Scientist: The target is large ribosomal subunit protein bL9 from an Actinomycetes bacterium: MPDAVLLQDVAGVGSKGSVVAVSKGYLRNYLVPRKLAQPATKSSLAVAEQAVASQAAAKAQIAVHSAELAELLGNTTLTISRQAGDDGRLFGSVTNADVAEAIKEARGVDLDRRKIKLDEPIKQTGTFMVELELEGGVAATVKTMVVAQ

The starting design is a 92-residue minibinder: DRIRREMYMMLSRMNKRELARRYRRAKREVRRFWPLFSREDKRMARGLIKDIEKLIREVGPDDEEGVRELKQDLYGLKMNILDSLEAARRAQ

The two are predicted to dock like this:
């Protein structure tokens, strides 16, 4: 059974970019005409191997950068100033979007606000440890001080 | 794609006799729905049928590699039928 490089995901057979052993008839009469695979050659195998290596290197680079950022944020204290009453209750609230903006202002890092794990908006002054998820699934925590104006 | 993966796994468990029986069913489906197939899908189906019939004649039941080839060609034929019927449904 000849080797082929998949050009798209093929259910039951393999993922895009993988090298699979397939029958000559299946390759010739279904996979090639539908642009789902091409015969394996030295050049197509080399391209497929390069793509896998490049993808792994990119993933590793993301993991390193996320770990460095998590350390930076772990050493960062955010200060968010809001109007509050004498009892410390905010007139409004501090949302995950507000925390994302504070991180951008403090460290120049653009984070998706959906990655900031606030179960509910902060409605009082105080010190809060806010959890977030960085790219690559890396967890981070940033100390957030909400203070009265 | 769930249906396609399930069909692949089901065919993977079949021996030559079972695969030949399933091929005869698939061939009847090709005849039944032939007017709905595009010219290109008809060409693909004819090629798969030719290759499958050759394998059924030449591959013994204990030829593990030959049985794997028969399974893959039959999977290709069944996927071609599904693709062709889906394309025909969308054109209406």
């Amino acid at each position: 059974m000849p080797d082929a490089v998949l050009l798209q995901d093929v259910a039951g057979v393999g993922s895009k970019g993988s090298v699979v052993a397939v029958s000559k008839g299946y390759l010739r009469n279904y996979l090639v005409p539908r642009k789902l695979a091409q015969p394996a050659t030295k050049s197509s195998l080399a391209v497929a191997e390069q793509a896998v290596a490049s993808q792994a290197a990119a993933k590793a680079q993301i993991a390193v950068h996320s770990a460095e950022l998590a350390e930076l944020l772990g050493n960062t204290t955010l200060t968010i100033s809001r109007q509050a009453g004498d009892d410390g209750r905010l007139f409004g609230s501090v949302t995950n979007a507000d925390v994302a903006e504070a991180i951008k202002e403090a460290r120049g890092v653009d984070l998706d606000r959906r990655k900031i794990k606030l179960d509910e908006p902060i409605k009082q002054t105080g010190t809060f440890m806010v959890e977030l998820e960085l790219e690559g699934g890396v967890a981070a925590t940033v100390k957030t001080m909400v203070v009265a104006q | 794609d769930r249906i396609r993966r399930e069909m692949y796994m089901m065919l993977s468990r079949m021996n030559k006799r079972e695969l030949a029986r399933r091929y005869r069913r698939a061939k009847r489906e090709v005849r039944r729905f032939w007017p709905l197939f595009s010219r290109e899908d008809k060409r693909m189906a004819r090629g798969l049928i030719k290759d499958i019939e050759k394998l059924i004649r030449e591959v013994g039941p204990d030829d593990e590699e030959g049985v794997r080839e028969l399974k893959q060609d039959l999977y290709g034929l069944k996927m071609n039928i599904l693709d062709s019927l889906e394309a025909a449904r969308r054109a209406q």

Where do the two meet?

Colleague: The site includes the target's loop residues M1, V10 to V13, V22 and S23, and a helical surface running from G25 to R34. Binder helix 4 lies across it, from E65 beside target M1 to D83 beside target Y30 and R34. From helix 3, binder D41 and D51 form salt bridges with target R34 and R28, respectively, while Y8 in helix 1 rests against target G12 and V13. These structures and all the binding effects come from computation, not measurement.

Scientist: With the starting design as the parent, what does Y75F in helix 4 do?

Colleague: It is predicted to weaken binding. Binder Y75 lies against target Y26 and hydrogen-bonds to the backbone of target A11. Phenylalanine keeps the ring contact but has no hydroxyl for that bond, which probably accounts for the loss, even though binder R68 settles against target M1. The parent keeps Y75.

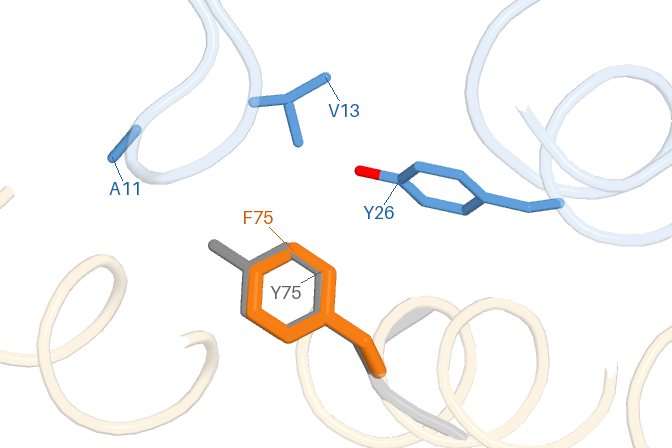
Y75F, with the old side chain in gray, the new one in orange, and target A11, V13 and Y26 in blue. In every panel, a dashed line is a polar contact in that particular model; the description keeps to bonds found in a majority of the models.

Scientist: What about reversing a charge in the same helix with R68E?

Colleague: That mutant is predicted to bind about as well as the parent. Arginine only grazes target M1, whereas glutamate rests against it. The closer contact apparently adds little, and R68 stays.

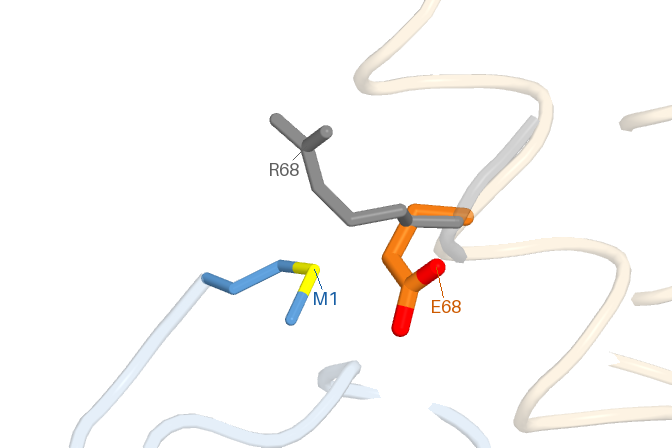
R68E beside target M1.

Scientist: And K78L, further along helix 4?

Colleague: Predicted binding is essentially unchanged. Neither lysine nor leucine makes a lasting contact with the target, so the added hydrophobic surface seems to have no partner. Binder M44 picks up a contact with target N29, with no evident benefit, and the change is dropped.

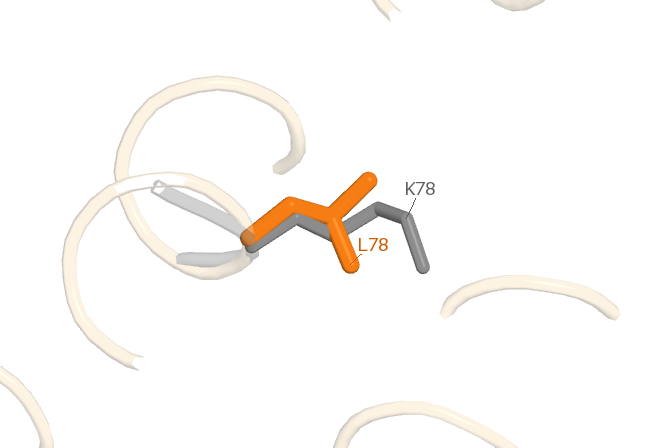
K78L, with no target residue near enough to show.

Scientist: How does Q72M, also in helix 4, fare?

Colleague: This mutant is expected to be a stronger binder. Glutamine sits among target M1, V22 and Y26 and hydrogen-bonds to the backbone of target S23. Methionine gives up that bond but touches all of these residues. Its flexible, nonpolar side chain probably suits such largely hydrophobic surroundings better than an amide does. Elsewhere, binder M44 gains contact with target N29, and binder R68 with target M1. Q72M becomes the parent.

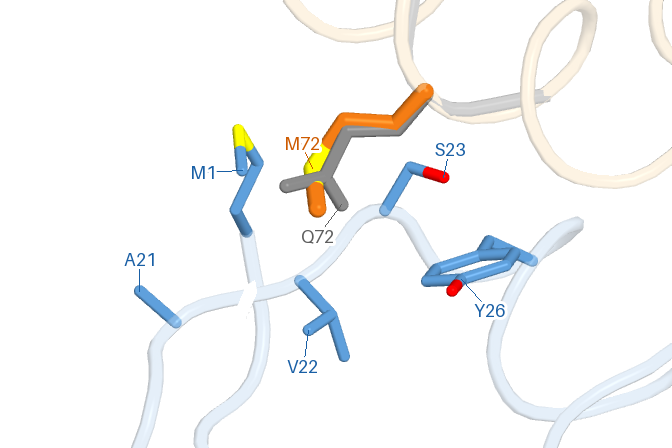
Q72M among target M1, A21, V22, S23 and Y26.

Scientist: What happens with M79E, two turns along that helix?

Colleague: It is predicted to strengthen binding. Methionine lies against target Y30. Glutamate preserves that contact and also reaches target Y26, packing against it and forming a hydrogen bond. A carboxylate is a good acceptor for a tyrosine hydroxyl, which plausibly explains the gain. Binder Y75 also comes against target V13, while binder M72 loses touch with target S23. The parent is now Q72M+M79E.

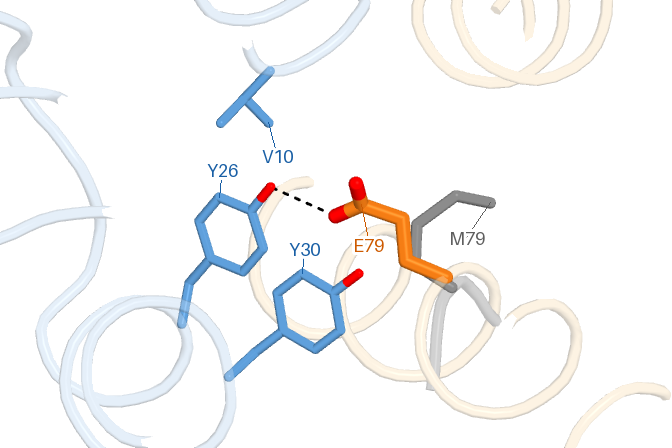
M79E with target V10, Y26 and Y30.

Scientist: What does R22E do, over in helix 2?

Colleague: The mutant is predicted to bind better. The contacts don't explain why, since neither side chain engages the target consistently. A longer-range electrostatic effect is conceivable, given the arginines at the target site, but that is a guess. The change is kept, making the parent R22E+Q72M+M79E.

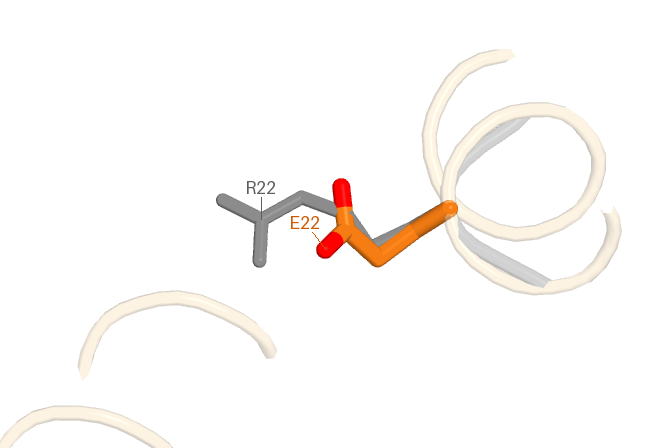
R22E, with no target residue within drawing distance.

Scientist: Back in helix 4, what about D73F?

Colleague: It is expected to be a far weaker binder. Aspartate hydrogen-bonds to target S23 and the backbone of target Y26, and fits against target G25. With phenylalanine, the complex has no reliable predicted arrangement, so there are no new contacts to describe. A small carboxylate is well suited to the exposed backbone NH groups at the start of a helix, and a bulky ring probably both forfeits that bonding and crowds the spot. D73 stays.

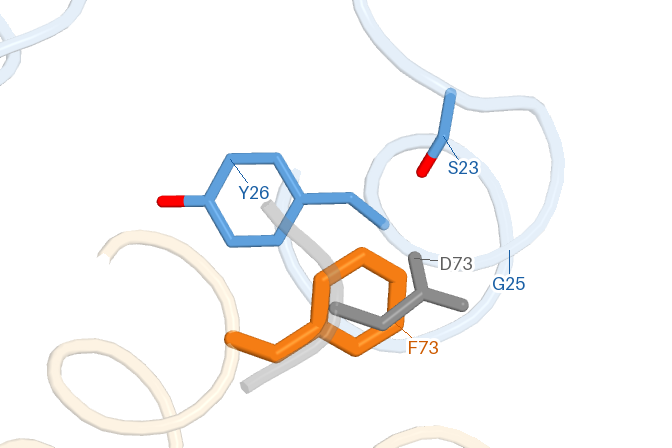
D73F with target S23, G25 and Y26.

Scientist: How does R68I compare with the parent?

Colleague: No real difference in binding is predicted. Arginine lies against target M1 in this parent, and isoleucine does the same. A hydrocarbon side chain seems to offer nothing extra here, so the parent is unchanged.

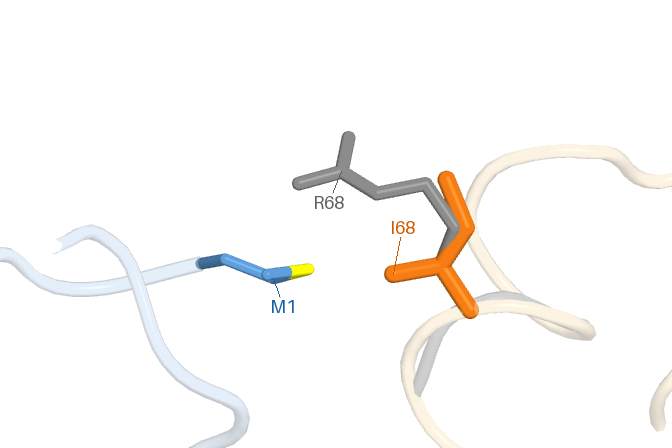
R68I next to target M1.

Scientist: What comes of Y75V?

Colleague: This mutant is predicted to bind worse. Valine still touches target Y26, but tyrosine's hydrogen bond to the target A11 backbone and its contact with target V13 both disappear. Short and nonpolar, valine apparently cannot bridge to that loop, and the change is set aside.

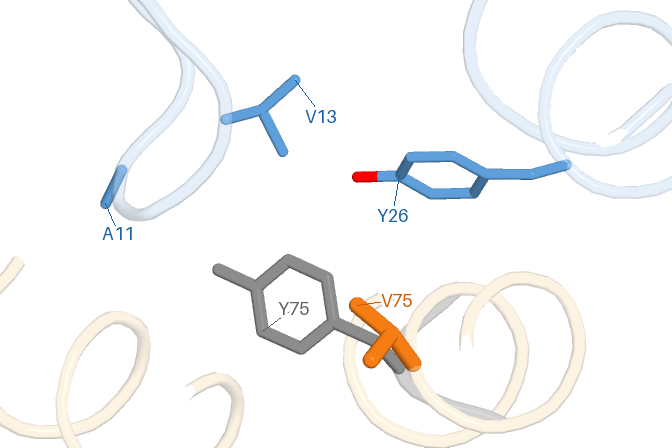
Y75V with target A11, V13 and Y26.

Scientist: And E79W?

Colleague: That change is predicted to weaken binding greatly. Tryptophan keeps the contact with target Y30 and reaches target V10 and A11, but loses glutamate's hydrogen bond and packing with target Y26. Binder Y75 also parts from target V13. The new surface seems a poor trade for a specific polar interaction, and the large ring may disturb its neighbor. The parent retains E79.

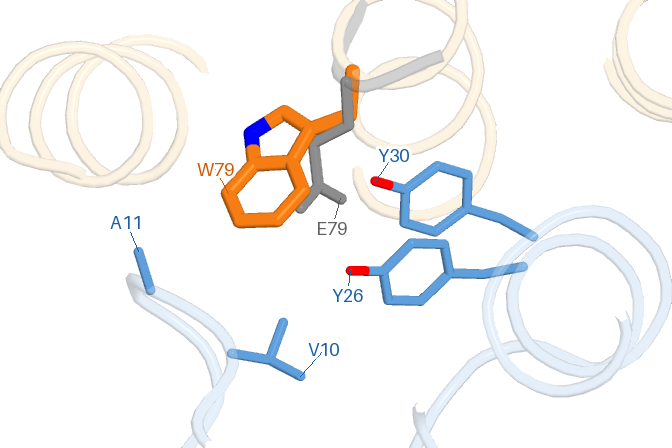
E79W among target V10, A11, Y26 and Y30.

Scientist: What is the prediction for Y75I?

Colleague: It is expected to be a weaker binder than the parent. Of tyrosine's partners, isoleucine keeps target Y26 and loses A11 and V13. Binder Y8 makes contact with target V13 instead, which apparently doesn't compensate. Phenylalanine, valine and isoleucine all lack the hydroxyl that bonds to the target A11 backbone, making that the likeliest shared cause. Y75 remains.

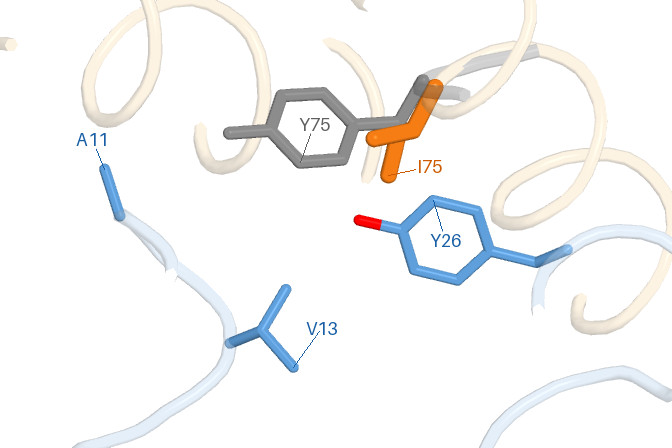
Y75I alongside target A11, V13 and Y26.

Scientist: What about D1N, in the loop at the binder's N-terminus?

Colleague: Binding is predicted to stay much the same. Aspartate and asparagine each just brush target A11, so removing this peripheral charge seems to matter little. The change is not carried forward.

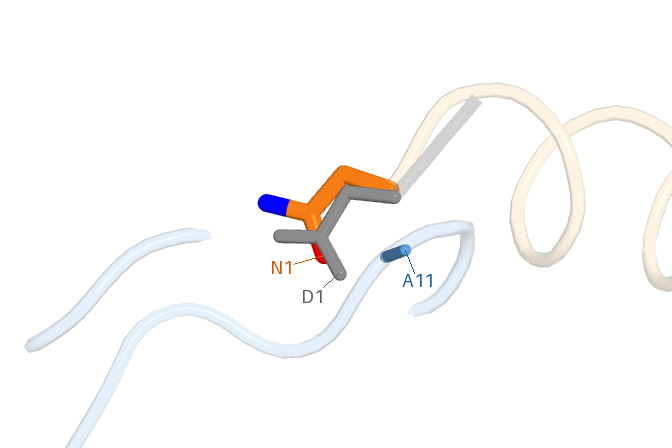
D1N near target A11.

Scientist: How does E79F turn out?

Colleague: The mutant is predicted to bind much worse. Phenylalanine touches target Y30 but makes neither the hydrogen bond nor the packing contact with target Y26, and binder Y75 again loses target V13. A new hydrogen bond from binder Y8 to the target G12 backbone doesn't rescue it. Methionine, tryptophan and phenylalanine all miss the bond to target Y26, which supports its importance. E79 is retained.

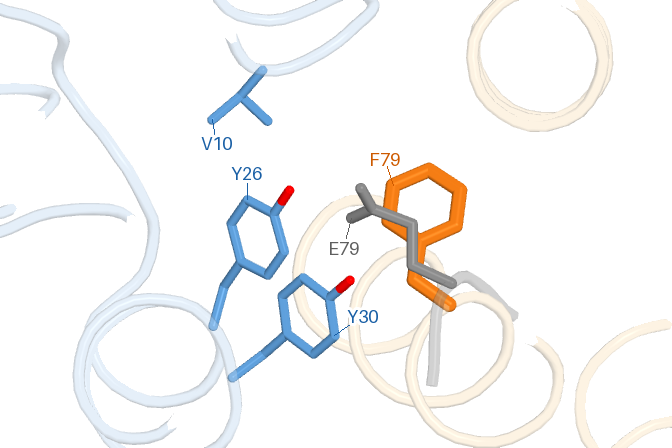
E79F with target V10, Y26 and Y30.

Scientist: What does R68K do?

Colleague: It is expected to be neutral for binding. Lysine preserves both the positive charge and the contact with target M1. Since glutamate and isoleucine make that contact too, it appears to depend little on side-chain chemistry. The parent keeps its arginine.

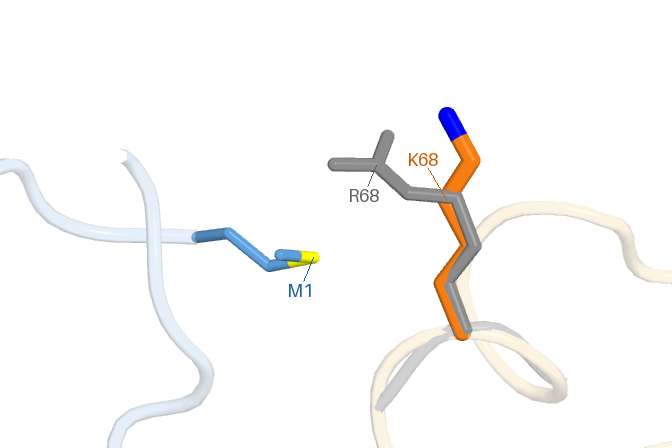
R68K beside target M1.

Scientist: And D1L?

Colleague: Its predicted binding is about level with the parent's. Leucine rests against target A11, which aspartate only skims, but a small contact from a probably mobile chain end seems to be worth little. D1 stays.

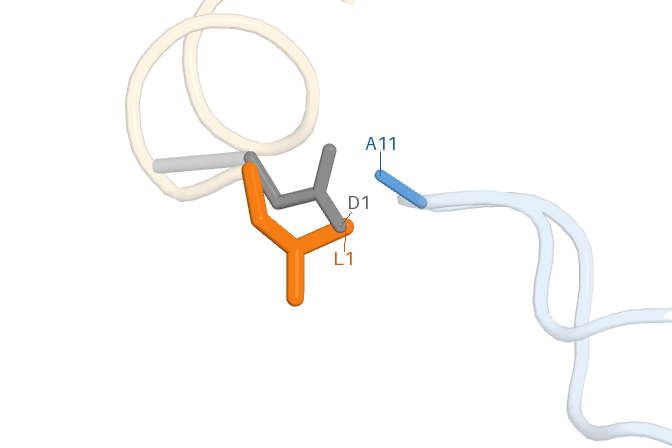
D1L next to target A11.

Scientist: Which design comes out best overall?

Colleague: R22E+Q72M+M79E, which is predicted to bind far better than the starting design and has a confidently modelled interface. Its sequence is: DRIRREMYMMLSRMNKRELAREYRRAKREVRRFWPLFSREDKRMARGLIKDIEKLIREVGPDDEEGVRELKMDLYGLKENILDSLEAARRAQ

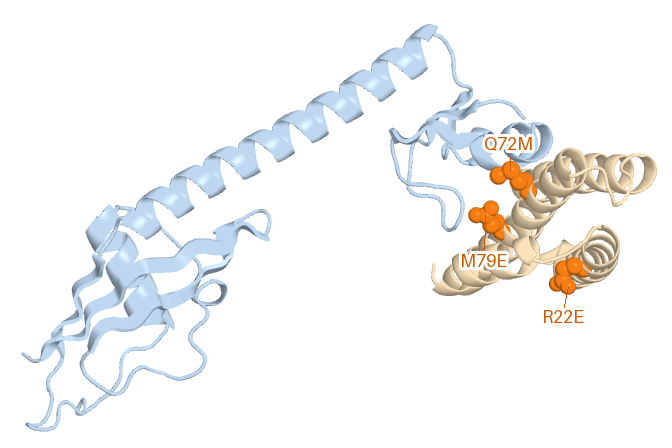
The whole final complex, with the target in pale blue, the binder in pale orange, and the side chains changed by R22E+Q72M+M79E as orange spheres.

Scientist: So what does this target want from a binder?

Colleague: The predictions favor a helix that combines nonpolar packing with well-placed hydrogen bonds. At binder position 72, they prefer methionine to glutamine against target M1, V22 and Y26. At 73, they favor a small acceptor, aspartate, for target S23 and the Y26 backbone. Position 75 suits tyrosine, whose ring meets target Y26 while its hydroxyl reaches the A11 backbone, and 79 suits glutamate, bonded to target Y26 and lying against Y30.

Around that core, binder D41 and D83 pair with target R34, and binder D51 with target R28, while binder M44, L48 and N80 add contacts along the target's helical surface, though no mutant tests these positions. Glutamate is also favored at binder position 22, for reasons the contacts leave open. The changes at binder positions 1, 68 and 78 make little predicted difference. What the predictions argue against is putting bulky aromatics in place of the carboxylates at 73 and 79, or giving up the tyrosine hydroxyl at 75.